A tryptophan, set in a helix among other aromatic side chains, marks the site where a nanobody is modelled on its target, alpha-ribazole phosphatase from Prolixibacteraceae. None of these binders has been made or tested; all structures and binding effects are predictions.

Target: MNIYAIRHTRVNVKAGICYGQTDVDVAGSFYEEQKKLAQEIKSVNFDQIWSSPLIRCRKLTESLFVQTDIKYDSRLKELNFGDWEMQSWDDIYAGREGKCWMNNYKIQATKNGESYPEMMKRVSAFINEIKKYNTKNIAVVTHAGVIRILKSVIEGVPIGDLFENFKPPYGSVTILEIKKHE

Starting binder: QVQLVESGGGLVQAGGSLRLSCAASRRTGSIWFMAWFRQAPGKEREFVAKILWNSGSTTYGDSVKGRFTISRDNAEYLVYLQMDSLKPEDTAVYYCAAELPSFDEGSDDDYRYWGQGTQVTVSS

Backbone model:
Amino acid sequence: MNIYAIRHTRVNVKAGICYGQTDVDVAGSFYEEQKKLAQEIKSVNFDQIWSSPLIRCRKLTESLFVQTDIKYDSRLKELNFGDWEMQSWDDIYAGREGKCWMNNYKIQATKNGESYPEMMKRVSAFINEIKKYNTKNIAVVTHAGVIRILKSVIEGVPIGDLFENFKPPYGSVTILEIKKHE
Amino acid sequence: QVQLVESGGGLVQAGGSLRLSCAASRRTGSIWFMAWFRQAPGKEREFVAKILWNSGSTTYGDSVKGRFTISRDNAEYLVYLQMDSLKPEDTAVYYCAAELPSFDEGSDDDYRYWGQGTQVTVSS
Repeated sequence: MNIYAIRHTRVNVKAGICYGQTDVDVAGSFYEEQKKLAQEIKSVNFDQIWSSPLIRCRKLTESLFVQTDIKYDSRLKELNFGDWEMQSWDDIYAGREGKCWMNNYKIQATKNGESYPEMMKRVSAFINEIKKYNTKNIAVVTHAGVIRILKSVIEGVPIGDLFENFKPPYGSVTILEIKKHE
Repeated sequence: QVQLVESGGGLVQAGGSLRLSCAASRRTGSIWFMAWFRQAPGKEREFVAKILWNSGSTTYGDSVKGRFTISRDNAEYLVYLQMDSLKPEDTAVYYCAAELPSFDEGSDDDYRYWGQGTQVTVSS
């Protein structure tokens, strides 16, 4: 089974603003980015289409897969940053809690938000569900944090290494192979 | 956006020492960590050392642990690499890097900024 993990296009948010599950919209470049991505995947026949329900993913999914059954799944949402949503990273990092989290992000939740272990659990549950399907190619339109977790779980790479070394671009496709269990 | 300028490279005999410096010319964004990488001709870029900007916690690549020391000056936005007991295999272009937080999908396209590199040559 091949997962085509697709990161949404650029968003209409100022540089340096923290967002995760806040329903931020796409940027003005959306049409251009969508056309490039559609061309990249045009030769692939997808058996299933899964998407984050957040608008930046939903708009992309619906434009790429016209008149197709789309499975929206809240497990595919980005990290919930809680109280930090829509604040500047500069302001967050200036505070003691922000500094502490930056050094401990692999285990520590944000205030009124999620931890990466909690996010890992919901993304792993998604992986365990889709493994049961007899399908060849699955599209998953989602977020950078989810793609890193998908790659971590599927390929056995520590998540910290992916945050440092794997930066999926906006509108990119990451192909991940799930080997069928024996 | 961050600009990085390395200095302190040069030619040194095996067993010698060099100190590299990296200056960040703009610091309007938060820095998560700063790091040194190196690339020898025909080889892939190799991690050398990392320092978390706020705590000062350090991490080293296996090939340099015990010989190299990373440090920083927060007030001056400087990072140093003290290289002791240099070997010919340490010959490379050394790059400074700065990593910004990118956990939230990053509203900035560039999460990591690179310097131009400084050449270190270790002769036997």

Numbering runs sequentially along each chain, not by an antibody scheme. Mutations always belong to the binder and are made on the running best, initially the starting design.

## Trial 1

Q: Phe103, in the binder's CDR3 loop, nestles among target Trp101, Met102, Tyr105 and Phe163. Is Phe103Tyr likely to make the binder stickier?

A: No, likely far less sticky, with no reliable pose. The added hydroxyl probably suits this hydrophobic pocket poorly.

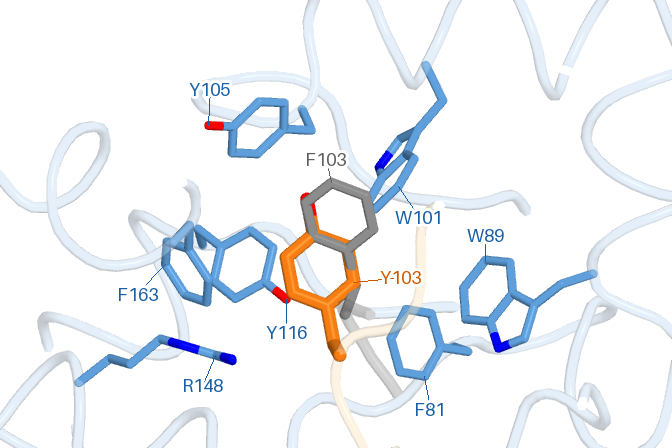
Phe103Tyr is shown with the old side chain gray, the new one orange, and target residues including Trp101 and Phe163 blue. These views use one predicted model apiece and draw its polar contacts as dashes; only those that persist from model to model count as bonds in the text.

## Trial 2

Q: CDR3's Glu105 forms a salt bridge with target Arg7 but lies near like-charged Glu78. Where does Glu105Ser land relative to the running best?

A: Below it, by prediction, and without a dependable placement. Serine may be too small to fill this space.

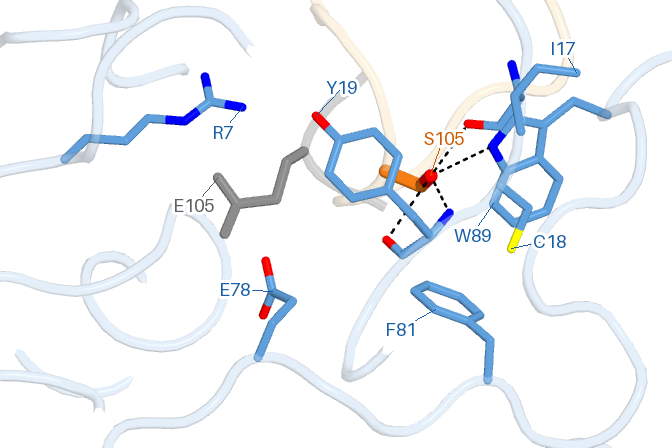
Glu105Ser appears with target Arg7, Tyr19 and Glu78.

## Trial 3

Q: CDR1's Gly29 has no lasting contact, while CDR2's Lys50 pairs with target Glu164. Does binding get worse or better with Gly29Thr + Lys50Ala?

A: Far worse, most likely, and no clear pose emerges. The lost salt bridge is a plausible cause, though neither mutation is tried alone.

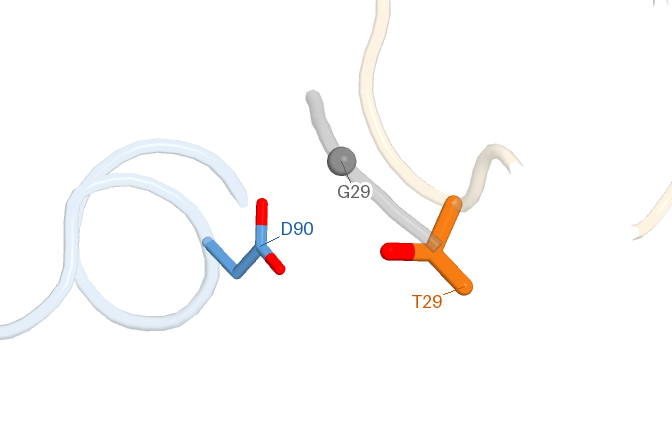
Gly29Thr is overlaid on the earlier pose beside target Asp90.

## Trial 4

Q: Binder Gly29 offers the target no side chain. Does Gly29His weaken or strengthen binding?

A: It strengthens predicted binding and becomes the running best. His29 rests against target Asp90, Tyr93 and Ala94, and its backbone hydrogen-bonds to Asp90. The ring probably covers unused helix surface, outweighing a lost hydrogen bond from binder Ile31.

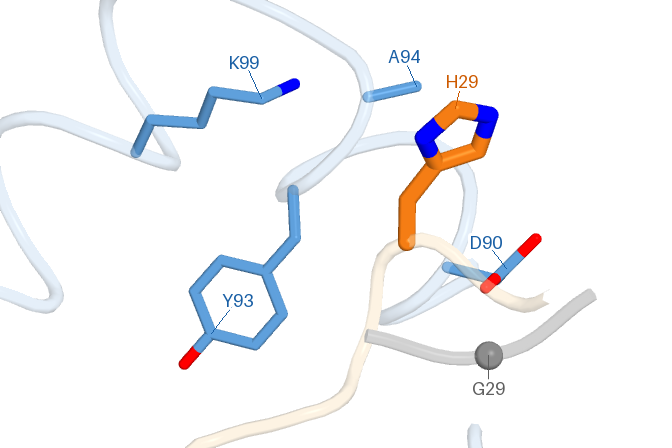
Gly29His appears in the new pose with target Asp90, Tyr93 and Ala94.

## Trial 5

Q: CDR2's Asn54 touches target Lys99. In CDR3, Ser102 hydrogen-bonds to target Arg148 and Lys167, Asp104 to Trp89, and Asp108 grazes Gly16. Is Asn54Tyr + Ser102Pro + Asp104Thr + Asp108Asn likely to make the binder stickier?

A: No, likely unchanged, so the running best stays. Tyr54 reaches target Met102 and Pro102 meets Phe163, perhaps offsetting the hydrogen bonds lost at positions 102 and 104.

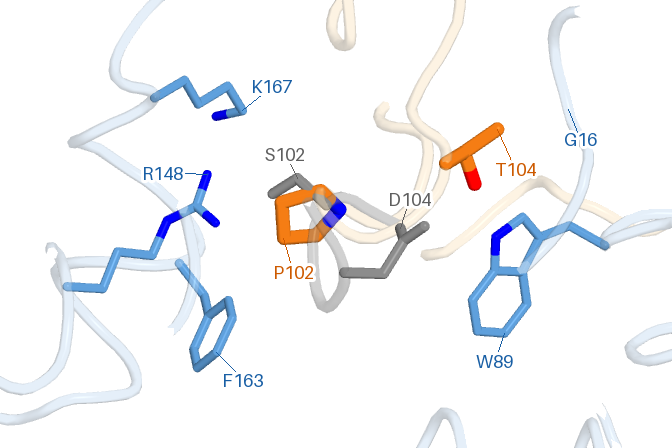
Ser102Pro + Asp104Thr appears in the new pose with target Trp89, Phe163 and Lys167.

## Trial 6

Q: CDR1's Ser30 hydrogen-bonds to target Asp90. Where does Ser30Thr land relative to the running best?

A: Below it, as modelled. Thr30 still bonds to Asp90 and gains target Tyr93, but binder His29 stops packing against both. The extra methyl may displace its neighbour.

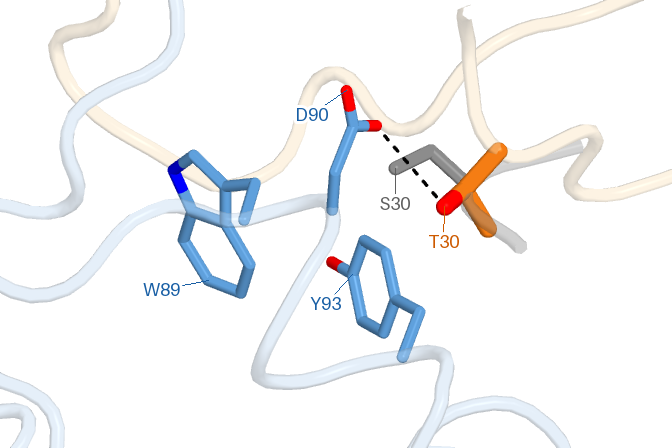
Ser30Thr is drawn with target Trp89, Asp90 and Tyr93.

## Trial 7

Q: Binder His29 covers target Tyr93, Trp32 lies against Met102 and Tyr105, and Ile31 and Arg112 brush Met102 and Glu164, respectively. Can you tell whether binding gets worse or better with His29Asn + Ile31Val + Trp32Phe + Arg112Asn?

A: Far worse, most likely, leaving the pose uncertain. Smaller side chains at 29 and 32 may sacrifice packing, but no single cause is isolated.

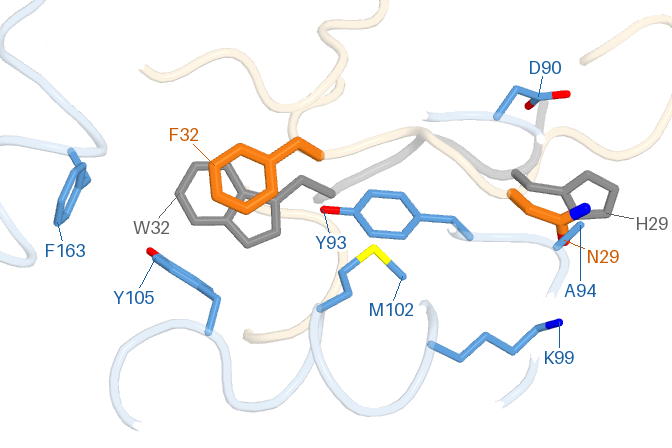
His29Asn + Trp32Phe appears with target Asp90, Tyr93, Met102 and Tyr105.

## Trial 8

Q: Binder His29 sits against target Asp90, Tyr93 and Ala94, and Asn54 against Lys99; Trp53 and Asp110 lack regular partners. Does His29Ser + Trp53Met + Asn54Gly + Asp110Glu weaken or strengthen binding?

A: It weakens predicted binding. Ser29 only skims target Asp90, and Gly54 target Asn103, suggesting that both are too small to preserve the packing.

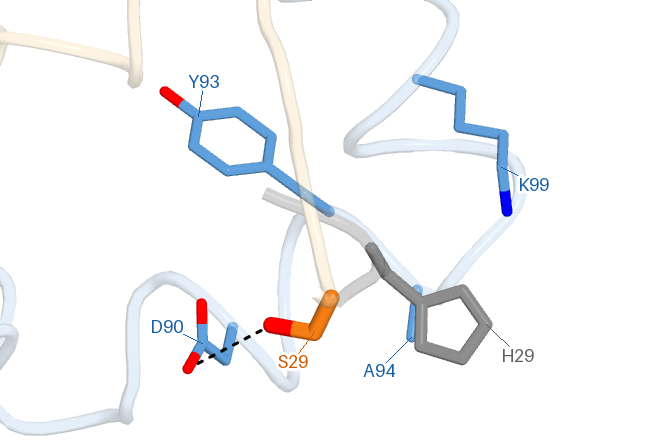
His29Ser is shown beside target Asp90, Tyr93 and Ala94.

## Trial 9

Q: Binder Thr28 and Asp104 hydrogen-bond to target Asp90 and Trp89, respectively; Ser55 grazes target Asn103, and Asp108 grazes Ala15 and Gly16. Is Thr28Asn + Ser55Gln + Asp104His + Asp108Tyr likely to make the binder stickier?

A: Yes, likely stickier, and all four carry forward. His104 adds contact with target Trp101 and a hydrogen bond to Tyr93. Gln55 and Tyr108 turn glancing contacts into packing, while Asn28 loses its hydrogen bond. Fuller surface coverage probably explains the shared gain.

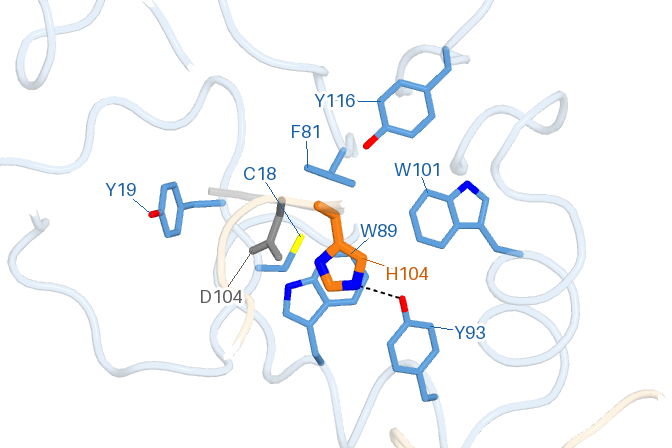
Asp104His appears among target Phe81, Trp89, Tyr93 and Trp101.

## Trial 10

Q: Binder Asn54 touches target Lys99, and Glu105 pairs with target Arg7 near Glu78. Where does Asn54Trp + Glu105Leu land relative to the running best?

A: Above it, by prediction, and both are kept. Trp54 spans target Lys99 and Met102, while Leu105 settles against Ala144, Arg148, Lys167 and Pro168. Nonpolar packing and relief from charge repulsion may together outweigh the lost salt bridge.

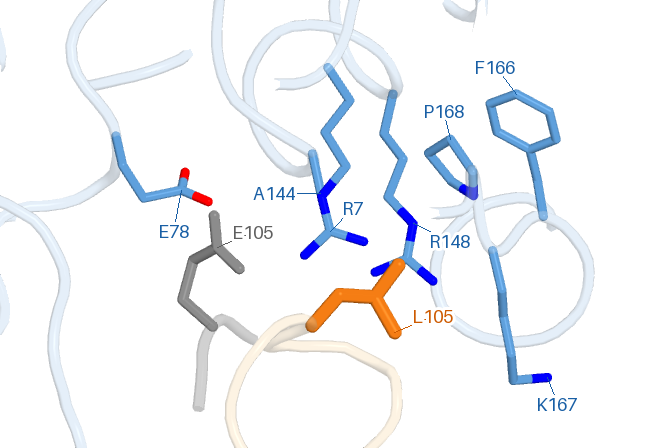
Glu105Leu is drawn with target Arg7, Glu78, Ala144 and Pro168.

## Trial 11

Q: In CDR1, His29 lies over target Asp90 and Tyr93, and Trp32 over Met102, Tyr105 and Glu164. Does binding get worse or better with His29Arg + Trp32Leu?

A: Far worse, most likely, with no trustworthy pose. Flat rings may fit these surfaces best, though either mutation could be responsible.

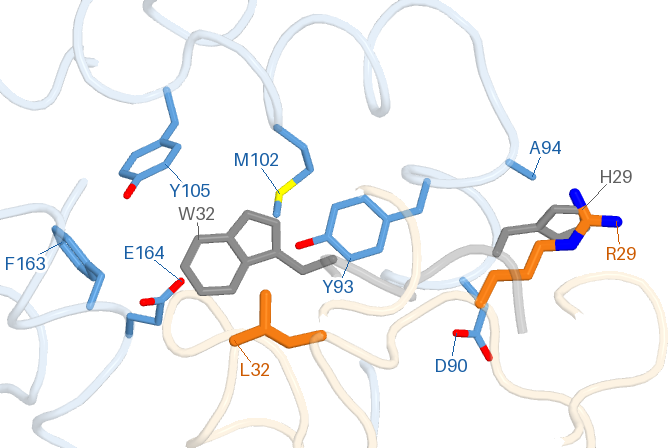
His29Arg + Trp32Leu appears with target Asp90, Tyr93, Met102 and Glu164.

## Trial 12

Q: Binder Asn28 brushes target Asp90, Lys50 pairs with Glu164, Ser107 hydrogen-bonds to Gly16 and Trp89, and Tyr111 leans on Lys167. Does Asn28Tyr + Lys50Arg + Ser107Arg + Tyr111Asn weaken or strengthen binding?

A: It greatly weakens predicted binding. The bulky arginines might crowd the interface, but without a reliable pose the contacts cannot settle why.

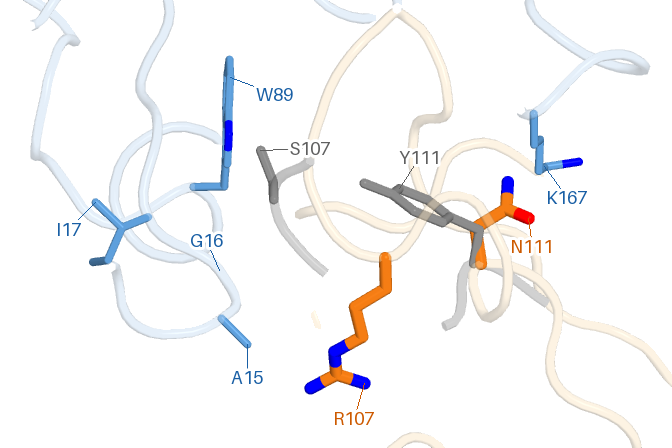
Ser107Arg + Tyr111Asn is overlaid on the earlier pose near target Gly16, Trp89 and Lys167.

## Trial 13

Q: Binder Phe33 touches target Glu164, while binder Ser102, Leu105 and Tyr111 all meet target Lys167. Is Phe33Arg + Ser102Thr + Leu105Phe + Tyr111Ser likely to make the binder stickier?

A: No, likely less sticky, and the pose changes. Arg33 gains a salt bridge with target Glu164, but Ser111 loses contact and Phe105 enters the pocket that held binder Phe103. That rearrangement probably costs more than it gains.

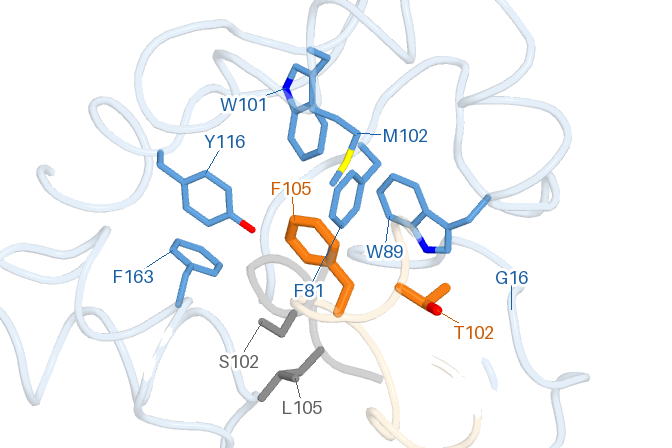
Ser102Thr + Leu105Phe appears with target Trp89, Trp101 and Phe163.

## Trial 14

Q: Binder Lys50 and Glu99 pair with target Glu164 and Lys167, Phe103 fills the aromatic pocket, and Tyr108 touches target Gly16 and Trp89. Where does Lys50Tyr + Glu99Val + Phe103Ile + Tyr108Asn land relative to the running best?

A: Far below it, as computed, with no settled placement. Removing charge pairs and aromatic packing together is probably too costly.

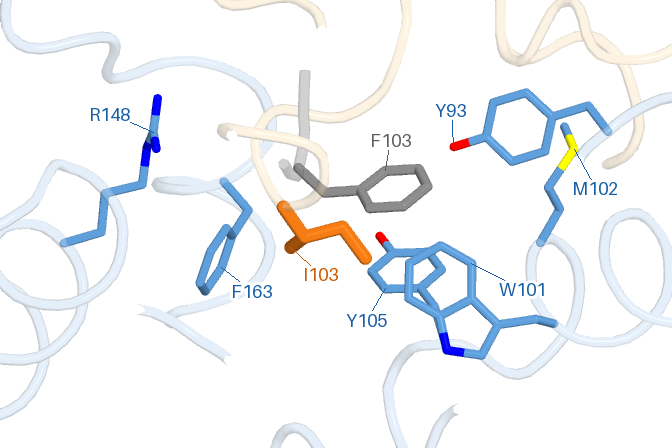
Phe103Ile is shown among target Trp101, Met102 and Phe163.

## Trial 15

Q: In CDR3, Phe103 contacts target Trp101 and Phe163, and Asp109 pairs with target Arg10. Can you tell whether binding gets worse or better with Phe103Tyr + Asp109Leu?

A: Far worse, most likely, and the pose is unresolved. Phe103Tyr alone has a similar effect in trial 1, so the cost of losing this salt bridge is unknown.

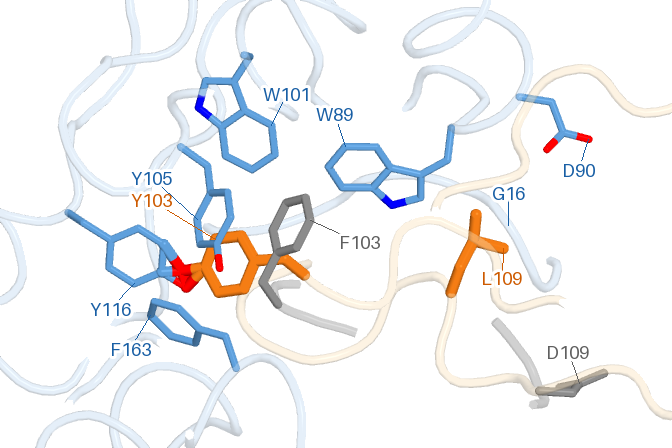
Phe103Tyr + Asp109Leu appears with target Gly16, Trp101 and Phe163.

## Trial 16

Q: CDR3's Glu99 forms a salt bridge with target Lys167. Does Glu99Ile weaken or strengthen binding?

A: It sharply weakens predicted binding, leaving no convincing pose. Isoleucine cannot balance the lysine's charge, which suggests that the pairing is an anchor.

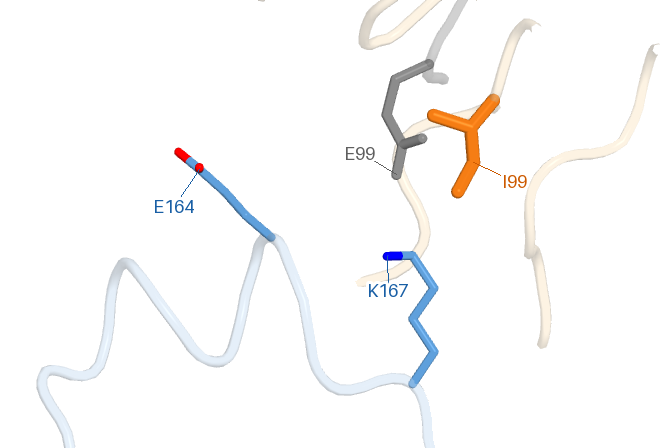
Glu99Ile is drawn beside target Glu164 and Lys167.

## Trial 17

Q: Binder Phe33 rests on target Glu164, and Phe103 among the pocket's rings. Is Phe33Leu + Phe103Leu likely to make the binder stickier?

A: No, likely far less sticky, and its placement is doubtful. Hydrophobicity without a ring seems insufficient at one or both positions.

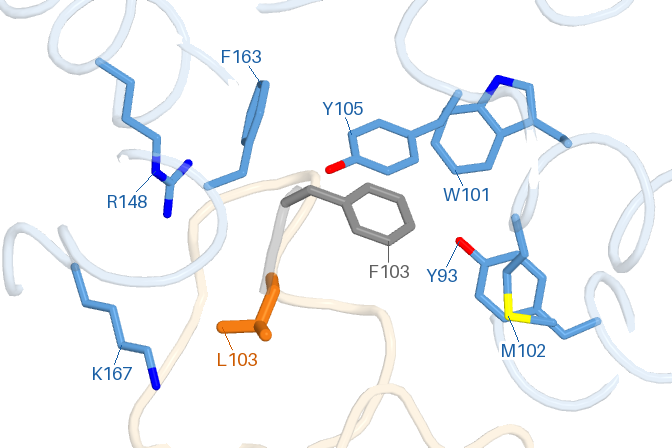
Phe103Leu appears among target Trp101, Tyr105 and Phe163.

## Trial 18

Q: Binder Phe103 touches target Trp101, Met102, Tyr105 and Phe163. Where does Phe103Trp land relative to the running best?

A: Far below it, by prediction. Trp103 keeps those partners, reaches target Trp89 and hydrogen-bonds to Tyr93, but loses the backbone bond to Tyr116. Binder His104 also gives up its contact with target Phe81 and its bond to Tyr93. The larger ring probably unseats the loop.

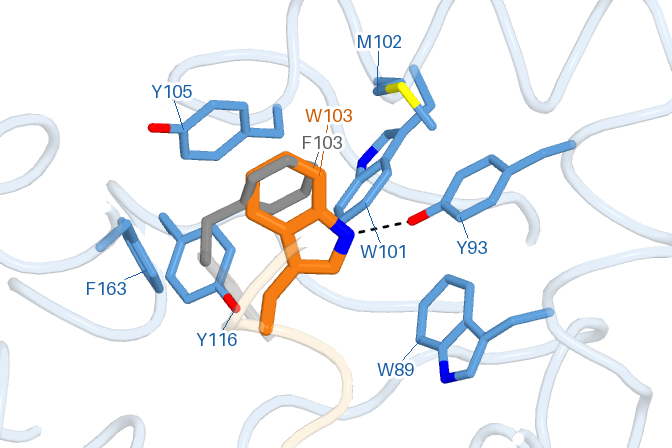
Phe103Trp is shown with target Trp89, Tyr93, Trp101 and Tyr116.

## The overall best

The design from trial 10 is predicted to bind far better than the start. It carries Thr28Asn + Gly29His + Asn54Trp + Ser55Gln + Asp104His + Glu105Leu + Asp108Tyr.

Final binder: QVQLVESGGGLVQAGGSLRLSCAASRRNHSIWFMAWFRQAPGKEREFVAKILWWQGSTTYGDSVKGRFTISRDNAEYLVYLQMDSLKPEDTAVYYCAAELPSFHLGSYDDYRYWGQGTQVTVSS

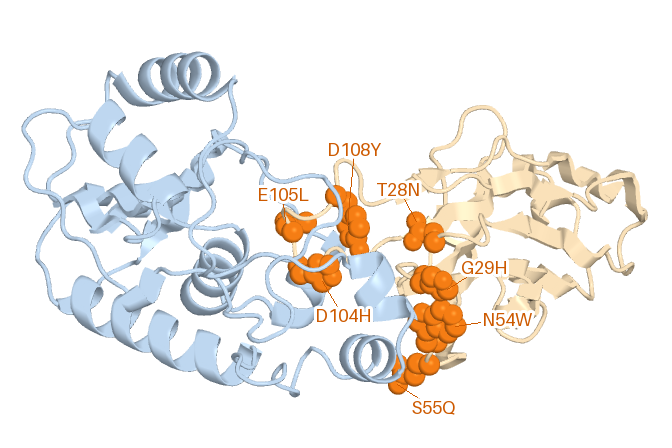
The final complex shows the target pale blue, the binder pale orange and the changed side chains as orange spheres.

## What this target wants

The predictions favor phenylalanine at binder position 103, in the target's aromatic pocket, and Glu99 opposite target Lys167. In CDR1, they favor histidine at 29 and a small serine at 30 along the target helix bearing Asp90.

Evidence from combined mutations is less direct. It supports rings at binder positions 54, 104 and 108, leucine at 105, and keeping Trp32 and Lys50 against target Glu164.

The predictions discourage enlarging or adding a hydroxyl to Phe103, branching at 30, shrinking 105 to serine, and replacing Glu99 with a nonpolar side chain. New contacts are not expected to help when they dislodge well-placed neighbours.